# Editing a minibinder against a bacterial MerR-type HTH protein

The target is a bacterial HTH merR-type domain-containing protein.

Target sequence: MTEELTVLTGTLLDEDIRCSLGDLCRICNVSAEFIHDMIEEGVITPVGRTPRQWRFGCTEIRRVQITLRLQRDLRINLPGCALVLDLLEELEELRRLHRR

Starting binder: SERDREIEREIKKRLIKIIFAILQDFDGEPPTPQTIESISDFLSEFFGDLADDVSAVIKKLPDSDSIEDFFELILSL

In silico complex, binder last:
């Protein structure tokens, strides 16, 4: 708990940073129920078999944050958010390859 | 260059696909100007460097959200 929170708040990020369900809820200011719904709809995918064991990386944190914006600005339901996120990420990759 | 033109076409195709995906959550009703504006604002803000491409795509969107019309637009690029 404390070590994982310290990694998120005071240490250089790497691609293997993993936060618990509780950490994700605090970082994104969402309920655990909302995160469960996102997992069920395929918007995010944790590592781990049980909710206590779930760990979420930087990709999942970003997906939660973008989902909140999609719902706020465009009123898109969770199944739609899963599809839109995939497409947004594909376009971001294309931009990265095209950058001057 | 040829590569640069091809990438620009691909960006527009992906923007059209994103817009189509967003519009499917409006229960198949025709998009209103307000809906289109909201989509344009989101994409232009999210992809700041693509604002001109977003604007160009928005101008070419069909009046409906049908898959056939969007598919024809993608094929025309």
């Amino acid at each position: 708990m404390t070590e994982e929170l310290t990694v998120l708040t005071g240490t250089l990020l790497d691609e293997d940073i993993r936060c618990s369900l509780g950490d994700l809820c605090r970082i994104c200011n969402v309920s655990a129920e909302f995160i469960h719904d996102m997992i069920e709809e395929g918007v995010i995918t944790p590592v781990g078999r049980t909710p206590r064991q779930w760990r979420f990386g930087c990709t999942e944190i970003r997906r939660v944050q973008i989902t909140l914006r999609l719902q706020r600005d465009l009123r898109i339901n969770l199944p739609g958010c899963a599809l839109v996120l995939d497409l947004l990420e594909e376009l971001e990759e294309l931009r990265r390859l095209h950058r001057r | 260059s040829e590569r640069d033109r091809e990438i620009e076409r691909e960006i527009k195709k992906r923007l059209i696909k994103i817009i189509f995906a967003i519009l499917q959550d409006f229960d198949g009703e025709p998009p209103t100007p307000q809906t289109i504006e909201s989509i344009s604002d989101f994409l232009s803000e999210f992809f700041g460097d693509l604002a001109d491409d977003v604007s160009a795509v928005i101008k070419k969107l069909p009046d409906s959200d049908s898959i056939e019309d969007f598919f024809e637009l993608i094929l025309s690029l």

All structures and outcomes here come from computer prediction rather than from an assay.

## Mutant 1: T35->Q

Binder T35, in helix 2, has no steady contact with the target. Introduced into the incumbent (the best design so far, here the starting one), T35->Q produces a large loss in predicted binding. Q35 finds no partner either. Binder K17 picks up target L87, while binder I22 and L50 lose target V84 and L91, but nothing at position 35 explains the drop.

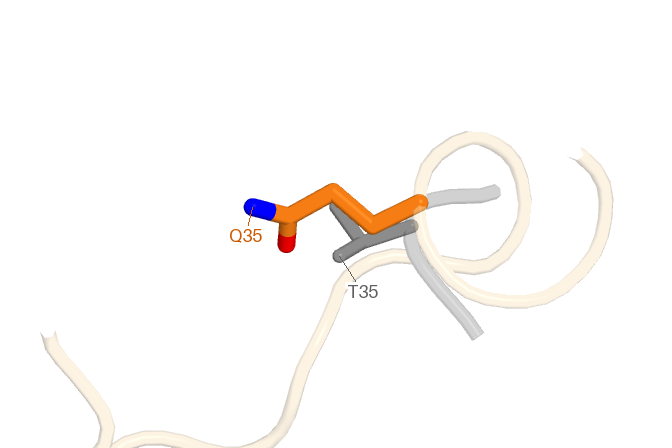
T35->Q with no target residue near enough to draw; close-ups show old side chains in gray, new ones in orange and target residues in blue. Each close-up shows one of several predicted models, with close polar atoms joined by dashes; the discussion ignores those that don't recur across predictions.

## Mutant 2: I11->F

Binder I11, in helix 1, packs against target L91. The I11->F variant shows sharply reduced predicted binding and no reliable placement on the target. Both side chains are hydrophobic, so the ring's size or shape is probably the problem.

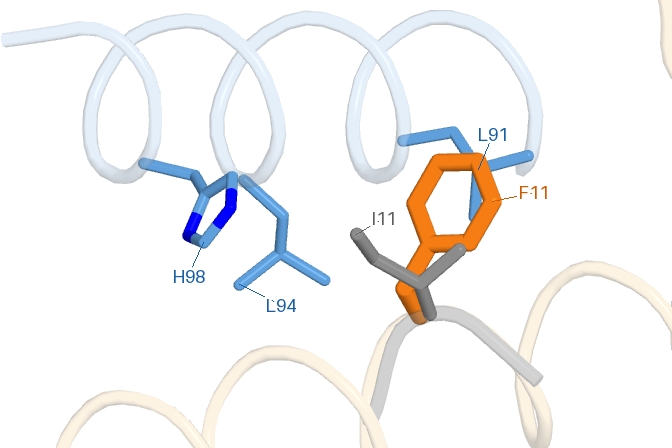
I11->F beside target L91, L94 and H98.

## Mutant 3: L15->G and D25->N

In binder helix 1, L15 touches target L91 and D25 touches target I76. The predicted effect of the pair is that binding gets much weaker, with no dependable bound structure. Glycine removes a hydrophobic contact and tends to destabilize helices, so it is the likelier suspect, though the edits are not separated here.

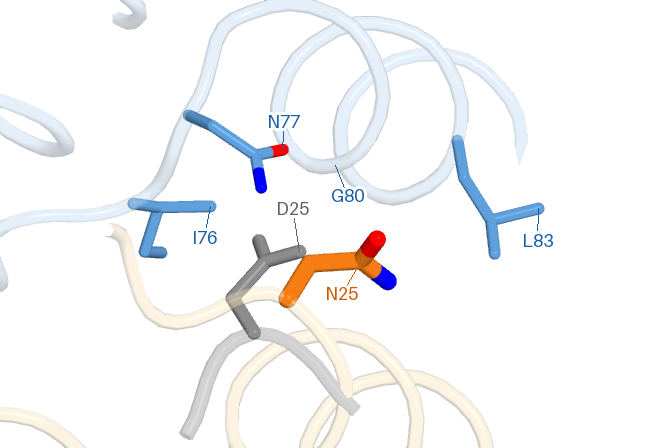
D25->N near target I76, N77, G80 and L83.

## Mutant 4: G48->P

Binder G48 lies in the loop after helix 2 and has no lasting target contact. Introduced into the incumbent, G48->P produces a gain in predicted binding, and this mutant takes over. P48 makes no steady contact either. Proline restricts the backbone, so it may steady the loop that presents binder F47, D49 and L50 to the target.

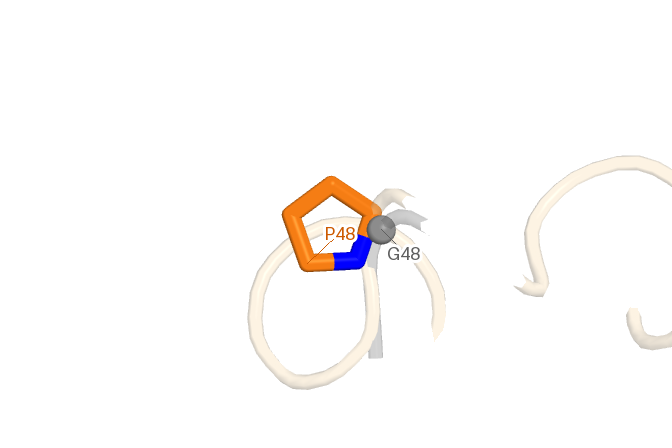
G48->P, with no target residue close enough to show.

## Mutant 5: I7->T and E10->R

Early in binder helix 1, I7 rests on target H98 and E10 on target L94. This variant shows reduced predicted binding. Both contacts survive, and R10 adds a hydrogen bond to H98, so the contacts alone don't account for the loss. Threonine's smaller hydrophobic surface or the charge reversal could be responsible.

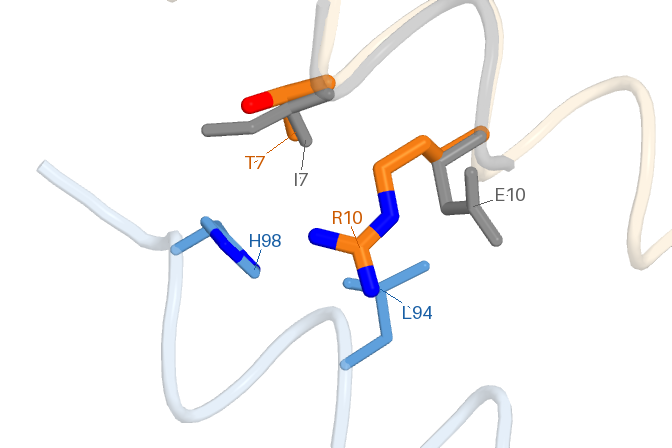
I7->T and E10->R with target L94 and H98.

## Mutant 6: D49->S and L50->D

In the binder loop, D49 forms a salt bridge with target R95, and L50 packs against target L91 and R95. Binding is expected to get much weaker with these edits, and the complex becomes uncertain. Giving up a salt bridge and a hydrophobic contact together is presumably too costly.

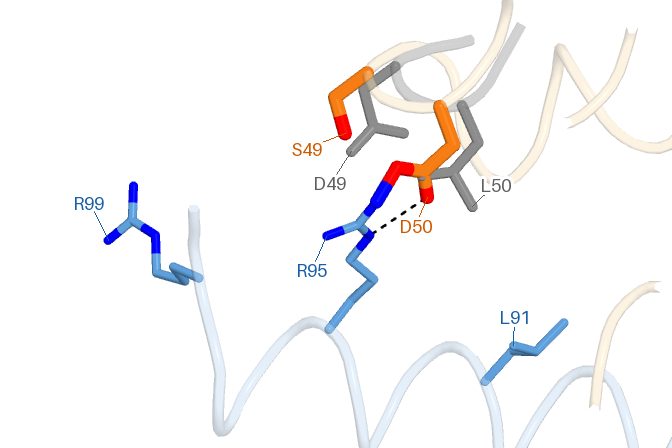
D49->S and L50->D near target L91, R95 and R99.

## Mutant 7: F42->E

Binder F42, in helix 2, nestles among target R69, L70, L74 and L88. Placed in the incumbent, F42->E produces a steep loss in predicted binding. E42 ends up against target D73, acid beside acid, and binder helix 1 loses contacts at I18, A21 and D25. Despite new contacts elsewhere, lost ring packing and charge repulsion probably dominate.

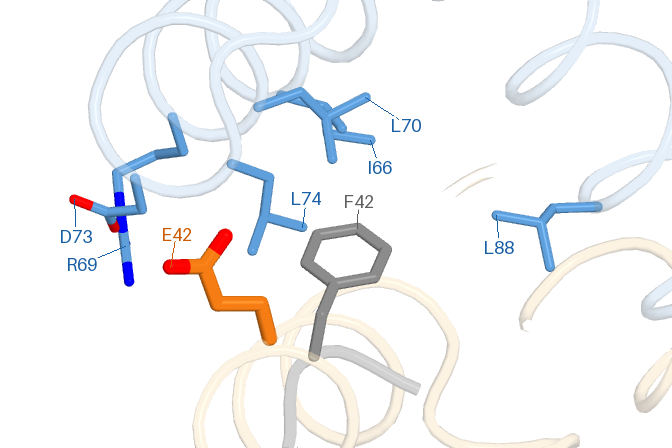
F42->E among target R69, L70, D73, L74 and L88.

## Mutant 8: L50->D

This time the edit to binder L50, the loop residue on target L91 and R95, comes alone. The variant shows greatly reduced predicted binding. D50 forms salt bridges with target R95 and R100 but leaves L91, while binder F42 and F46 lose target L74 and L88. Exposed charge pairs seem a poor substitute for leucine's packing, and this edit could suffice to explain mutant 6.

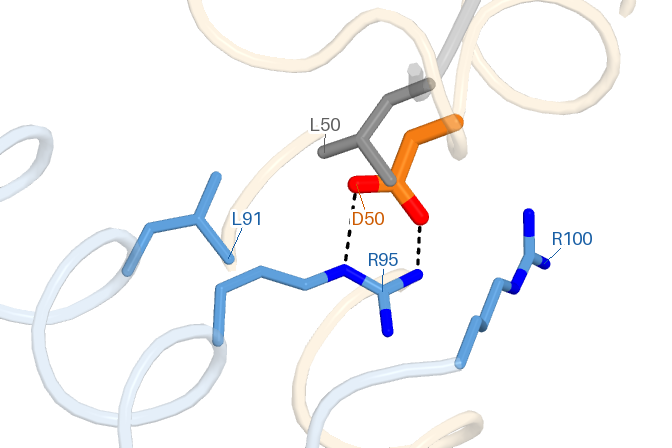
L50->D with target L91, R95 and R100.

## Mutant 9: F47->K and L50->W

Binder loop residue F47 lies against target L88, L91 and E92, and L50 against target L91 and R95. The computed effect is that binding gets far weaker, leaving no trustworthy docked arrangement. Lysine brings charge to a leucine patch and tryptophan may be too bulky; either could be enough.

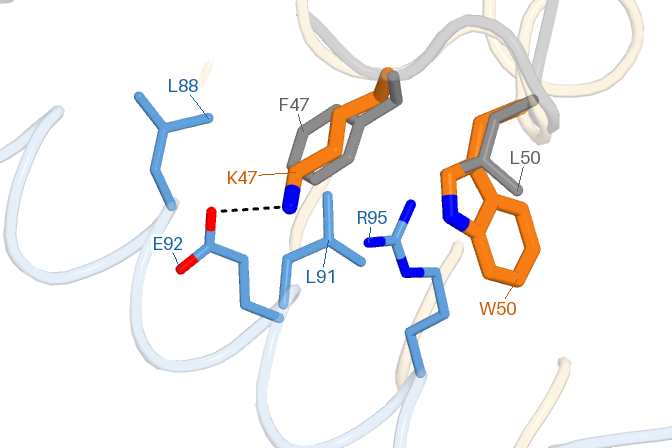
F47->K and L50->W facing target L88, L91, E92 and R95.

## Mutant 10: D25->I and F47->V

Binder D25 meets target I76 at the end of helix 1, while F47 in the loop covers target L88, L91 and E92. Added to the incumbent, these edits produce a large loss in predicted binding, and the binder's position is unresolved. Valine may be too short to span the ring's patch, although I25 could also contribute.

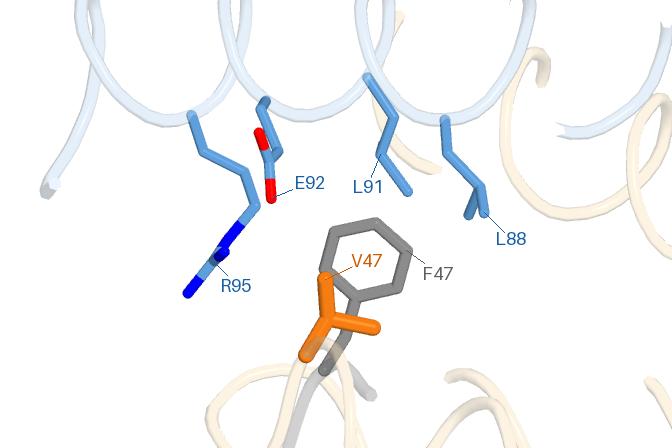
F47->V beside target L88, L91, E92 and R95.

## Mutant 11: L15->K

Binder L15, midway along helix 1, contacts target L91. The L15->K variant shows severely reduced predicted binding, without a convincing complex. A charge here probably disrupts hydrophobic packing against L91 or within the binder, which would fit the result with glycine in mutant 3.

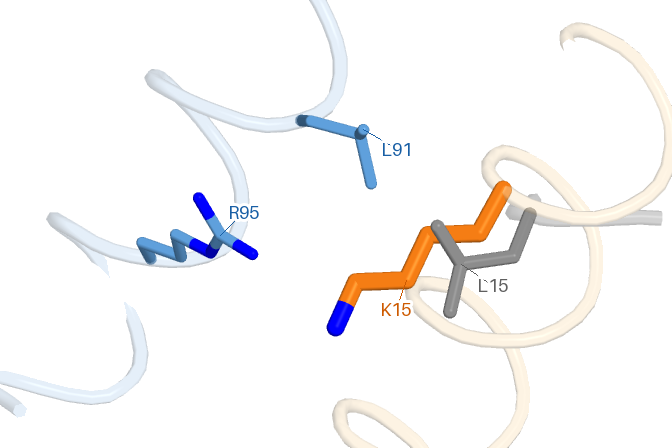
L15->K near target L91 and R95.

## Mutant 12: D25->S and F26->L

Binder D25 ends helix 1 against target I76, and F26, in the following loop, only grazes target L74. The predicted effect is that binding gets stronger, making this the incumbent, with P48 retained.

S25 hydrogen-bonds to target N77, including backbone to backbone, and binder D27 gains a backbone bond to target R75. L26 just brushes target L74, R75 and I76, while binder I22 loses I76. Smaller side chains may let the two backbones approach, though neither edit can be credited alone.

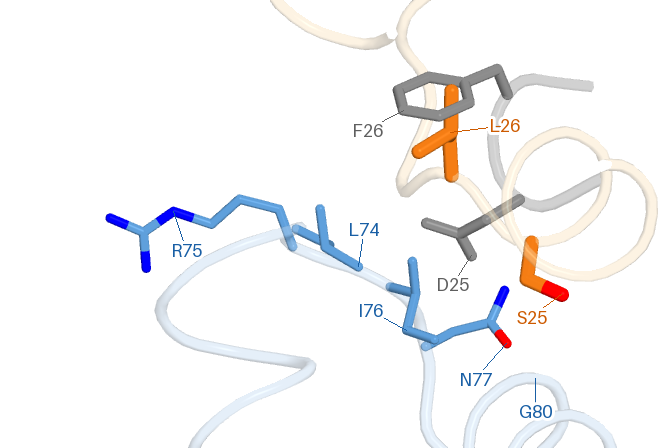
D25->S and F26->L along target L74, R75, I76 and N77.

## Mutant 13: F42->Y and L43->Y

In binder helix 2, F42 packs on target R69, L70, L74 and L88, and L43 makes glancing contact with L88. Introduced into the incumbent, the tyrosines produce a major loss in predicted binding and no clear binding mode. Their hydroxyls and added bulk may not fit this leucine-rich surface.

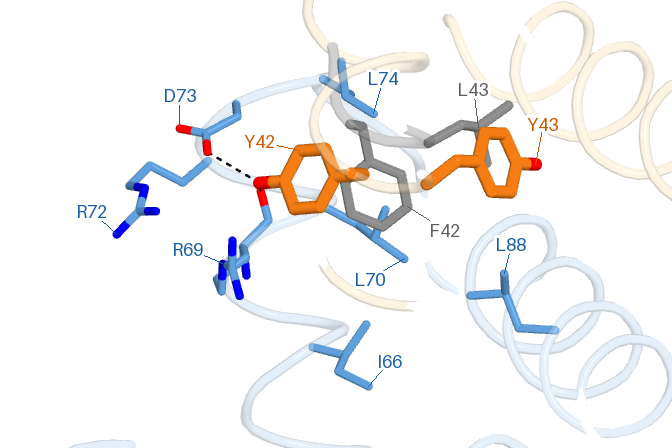
F42->Y and L43->Y near target R69, L70, L74 and L88.

## Mutant 14: L50->Y

Binder L50 still sits in the loop against target L91 and R95. The L50->Y variant shows much reduced predicted binding. Y50 lies on target R95 and R100 instead of L91, and binder D27 loses its backbone bond to target R75. As with aspartate, leaving L91 is a plausible cause.

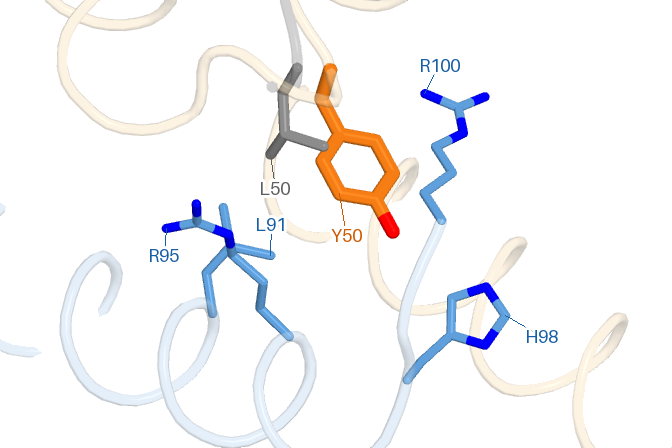
L50->Y with target L91, R95, H98 and R100.

## Mutant 15: F42->L and F46->E

On binder helix 2, F42 covers target R69, L70, L74 and L88, and F46 covers target I66, L88 and E92. The modelled effect is that binding gets weaker. L42 keeps only R69, while E46 stays on I66 and forms a salt bridge with target R62. Neither reaches L88, and the hydrogen bonds to target R75 and N77 disappear, losses that probably outweigh the new charge pair.

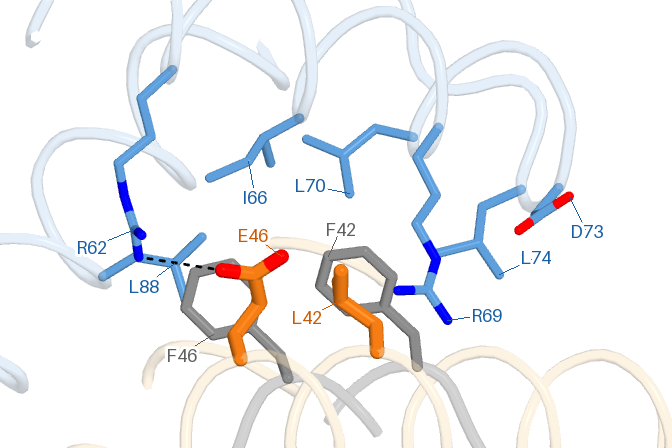
F42->L and F46->E among target R62, I66, R69 and L88.

## Mutant 16: L50->D

The edit to binder loop residue L50, which touches target L91 and R95, returns in the incumbent carrying S25 and L26. It produces a large loss in predicted binding. D50 pairs with R95 and leaves L91, while binder D49 loses its own bridge to R95 and binder E8 gains one. Rearranged salt bridges again appear unable to replace the leucine.

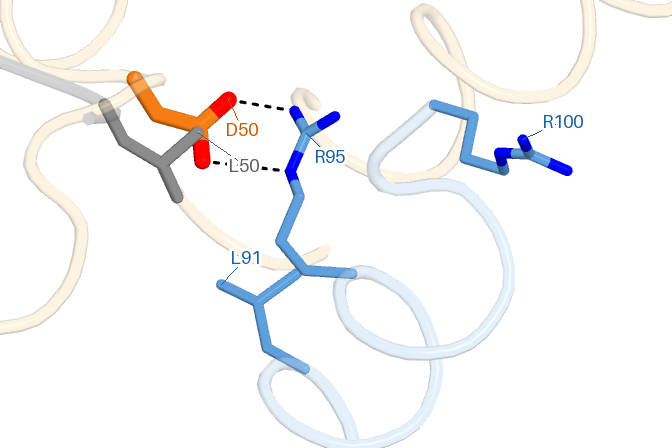
L50->D beside target L91, R95 and R100.

## Mutant 17: R14->N and I39->R

Binder R14, in helix 1, forms a salt bridge with target E90 and leans on L91; binder I39, in helix 2, lightly touches target L74. This variant shows far weaker predicted binding and no settled orientation. Asparagine cannot make that salt bridge, and arginine may disturb packing near L74, but their shares are unknown.

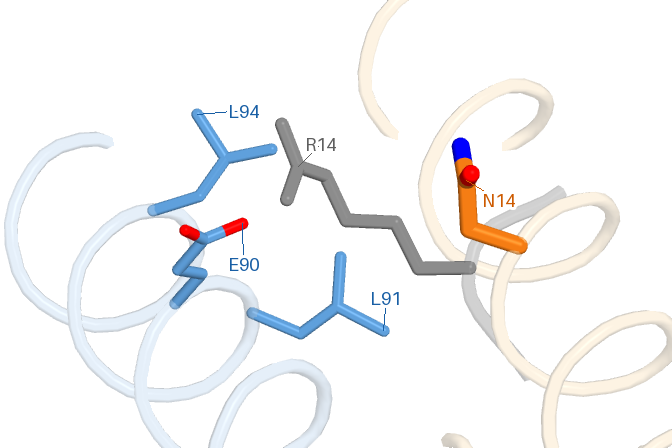
R14->N facing target E90, L91 and L94.

## Mutant 18: S25->Y and F42->M

Binder S25, ending helix 1, hydrogen-bonds to target N77, and F42 in helix 2 contacts target R69, L70, L74 and L88. The expected effect is that binding gets weaker. Y25 trades the N77 bonds for packing on target P79, G80 and L83, and M42 retains only L70 and L74. Either change could explain the decline.

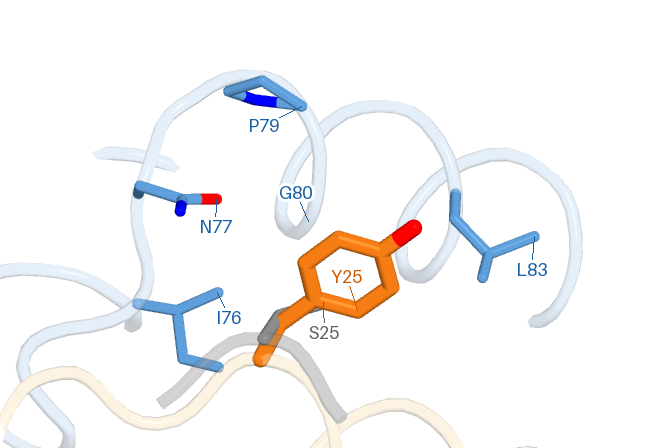
S25->Y near target N77, P79, G80 and L83.

## Mutant 19: F46->I

Binder F46, late in helix 2, packs against target I66, L88 and E92. Introduced into the incumbent, F46->I produces a loss in predicted binding. I46 merely skims target R69, and the distant hydrogen bonds to target R75 and N77 are lost. Hydrophobicity alone seems insufficient without the ring's reach.

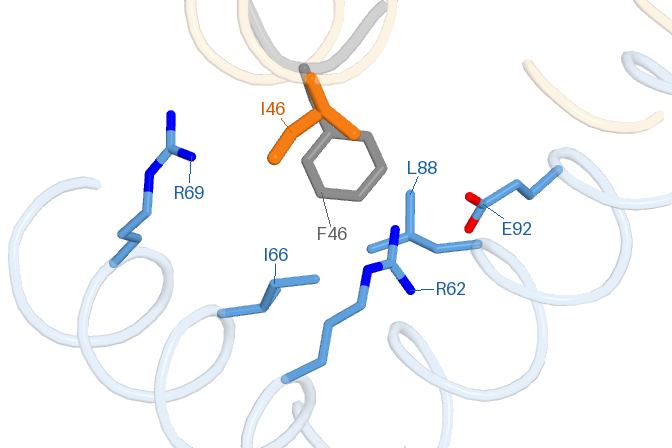
F46->I with target I66, R69, L88 and E92.

## What the predictions favor

The best design is mutant 12, which carries D25->S, F26->L and G48->P and is predicted to bind better than the start.

Final binder: SERDREIEREIKKRLIKIIFAILQSLDGEPPTPQTIESISDFLSEFFPDLADDVSAVIKKLPDSDSIEDFFELILSL

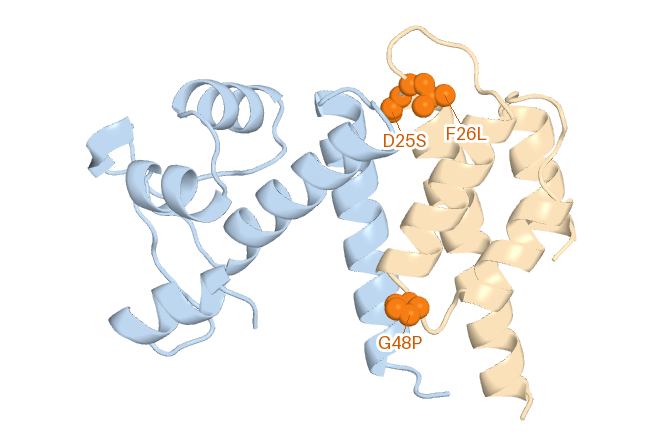
The final complex, with the target pale blue, the binder pale orange and side chains that differ from the start as orange spheres.

The predictions favor close hydrophobic packing around target L88 and L91. On the binder, that means aliphatic residues at I11, L15, I18 and L50, and phenylalanines at 42, 46 and 47, with F42 also covering target L70 and L74. Binder I18, A21 and I22 extend the packing across target L87, L83 and V84, though they were never edited.

At the rim, the favored design keeps salt bridges from binder R14, E45 and D49 to target E90, R69 and R95. It also has the smaller S25 and L26 pair, with backbone bonds to target R75 and N77, and proline at binder position 48.

The predictions argue against charges at binder positions 15, 42 and 50, aromatic rings at 11 and 50, and shrinking the phenylalanines that face target L88. Above all, they disfavor trading hydrophobic packing for a new salt bridge.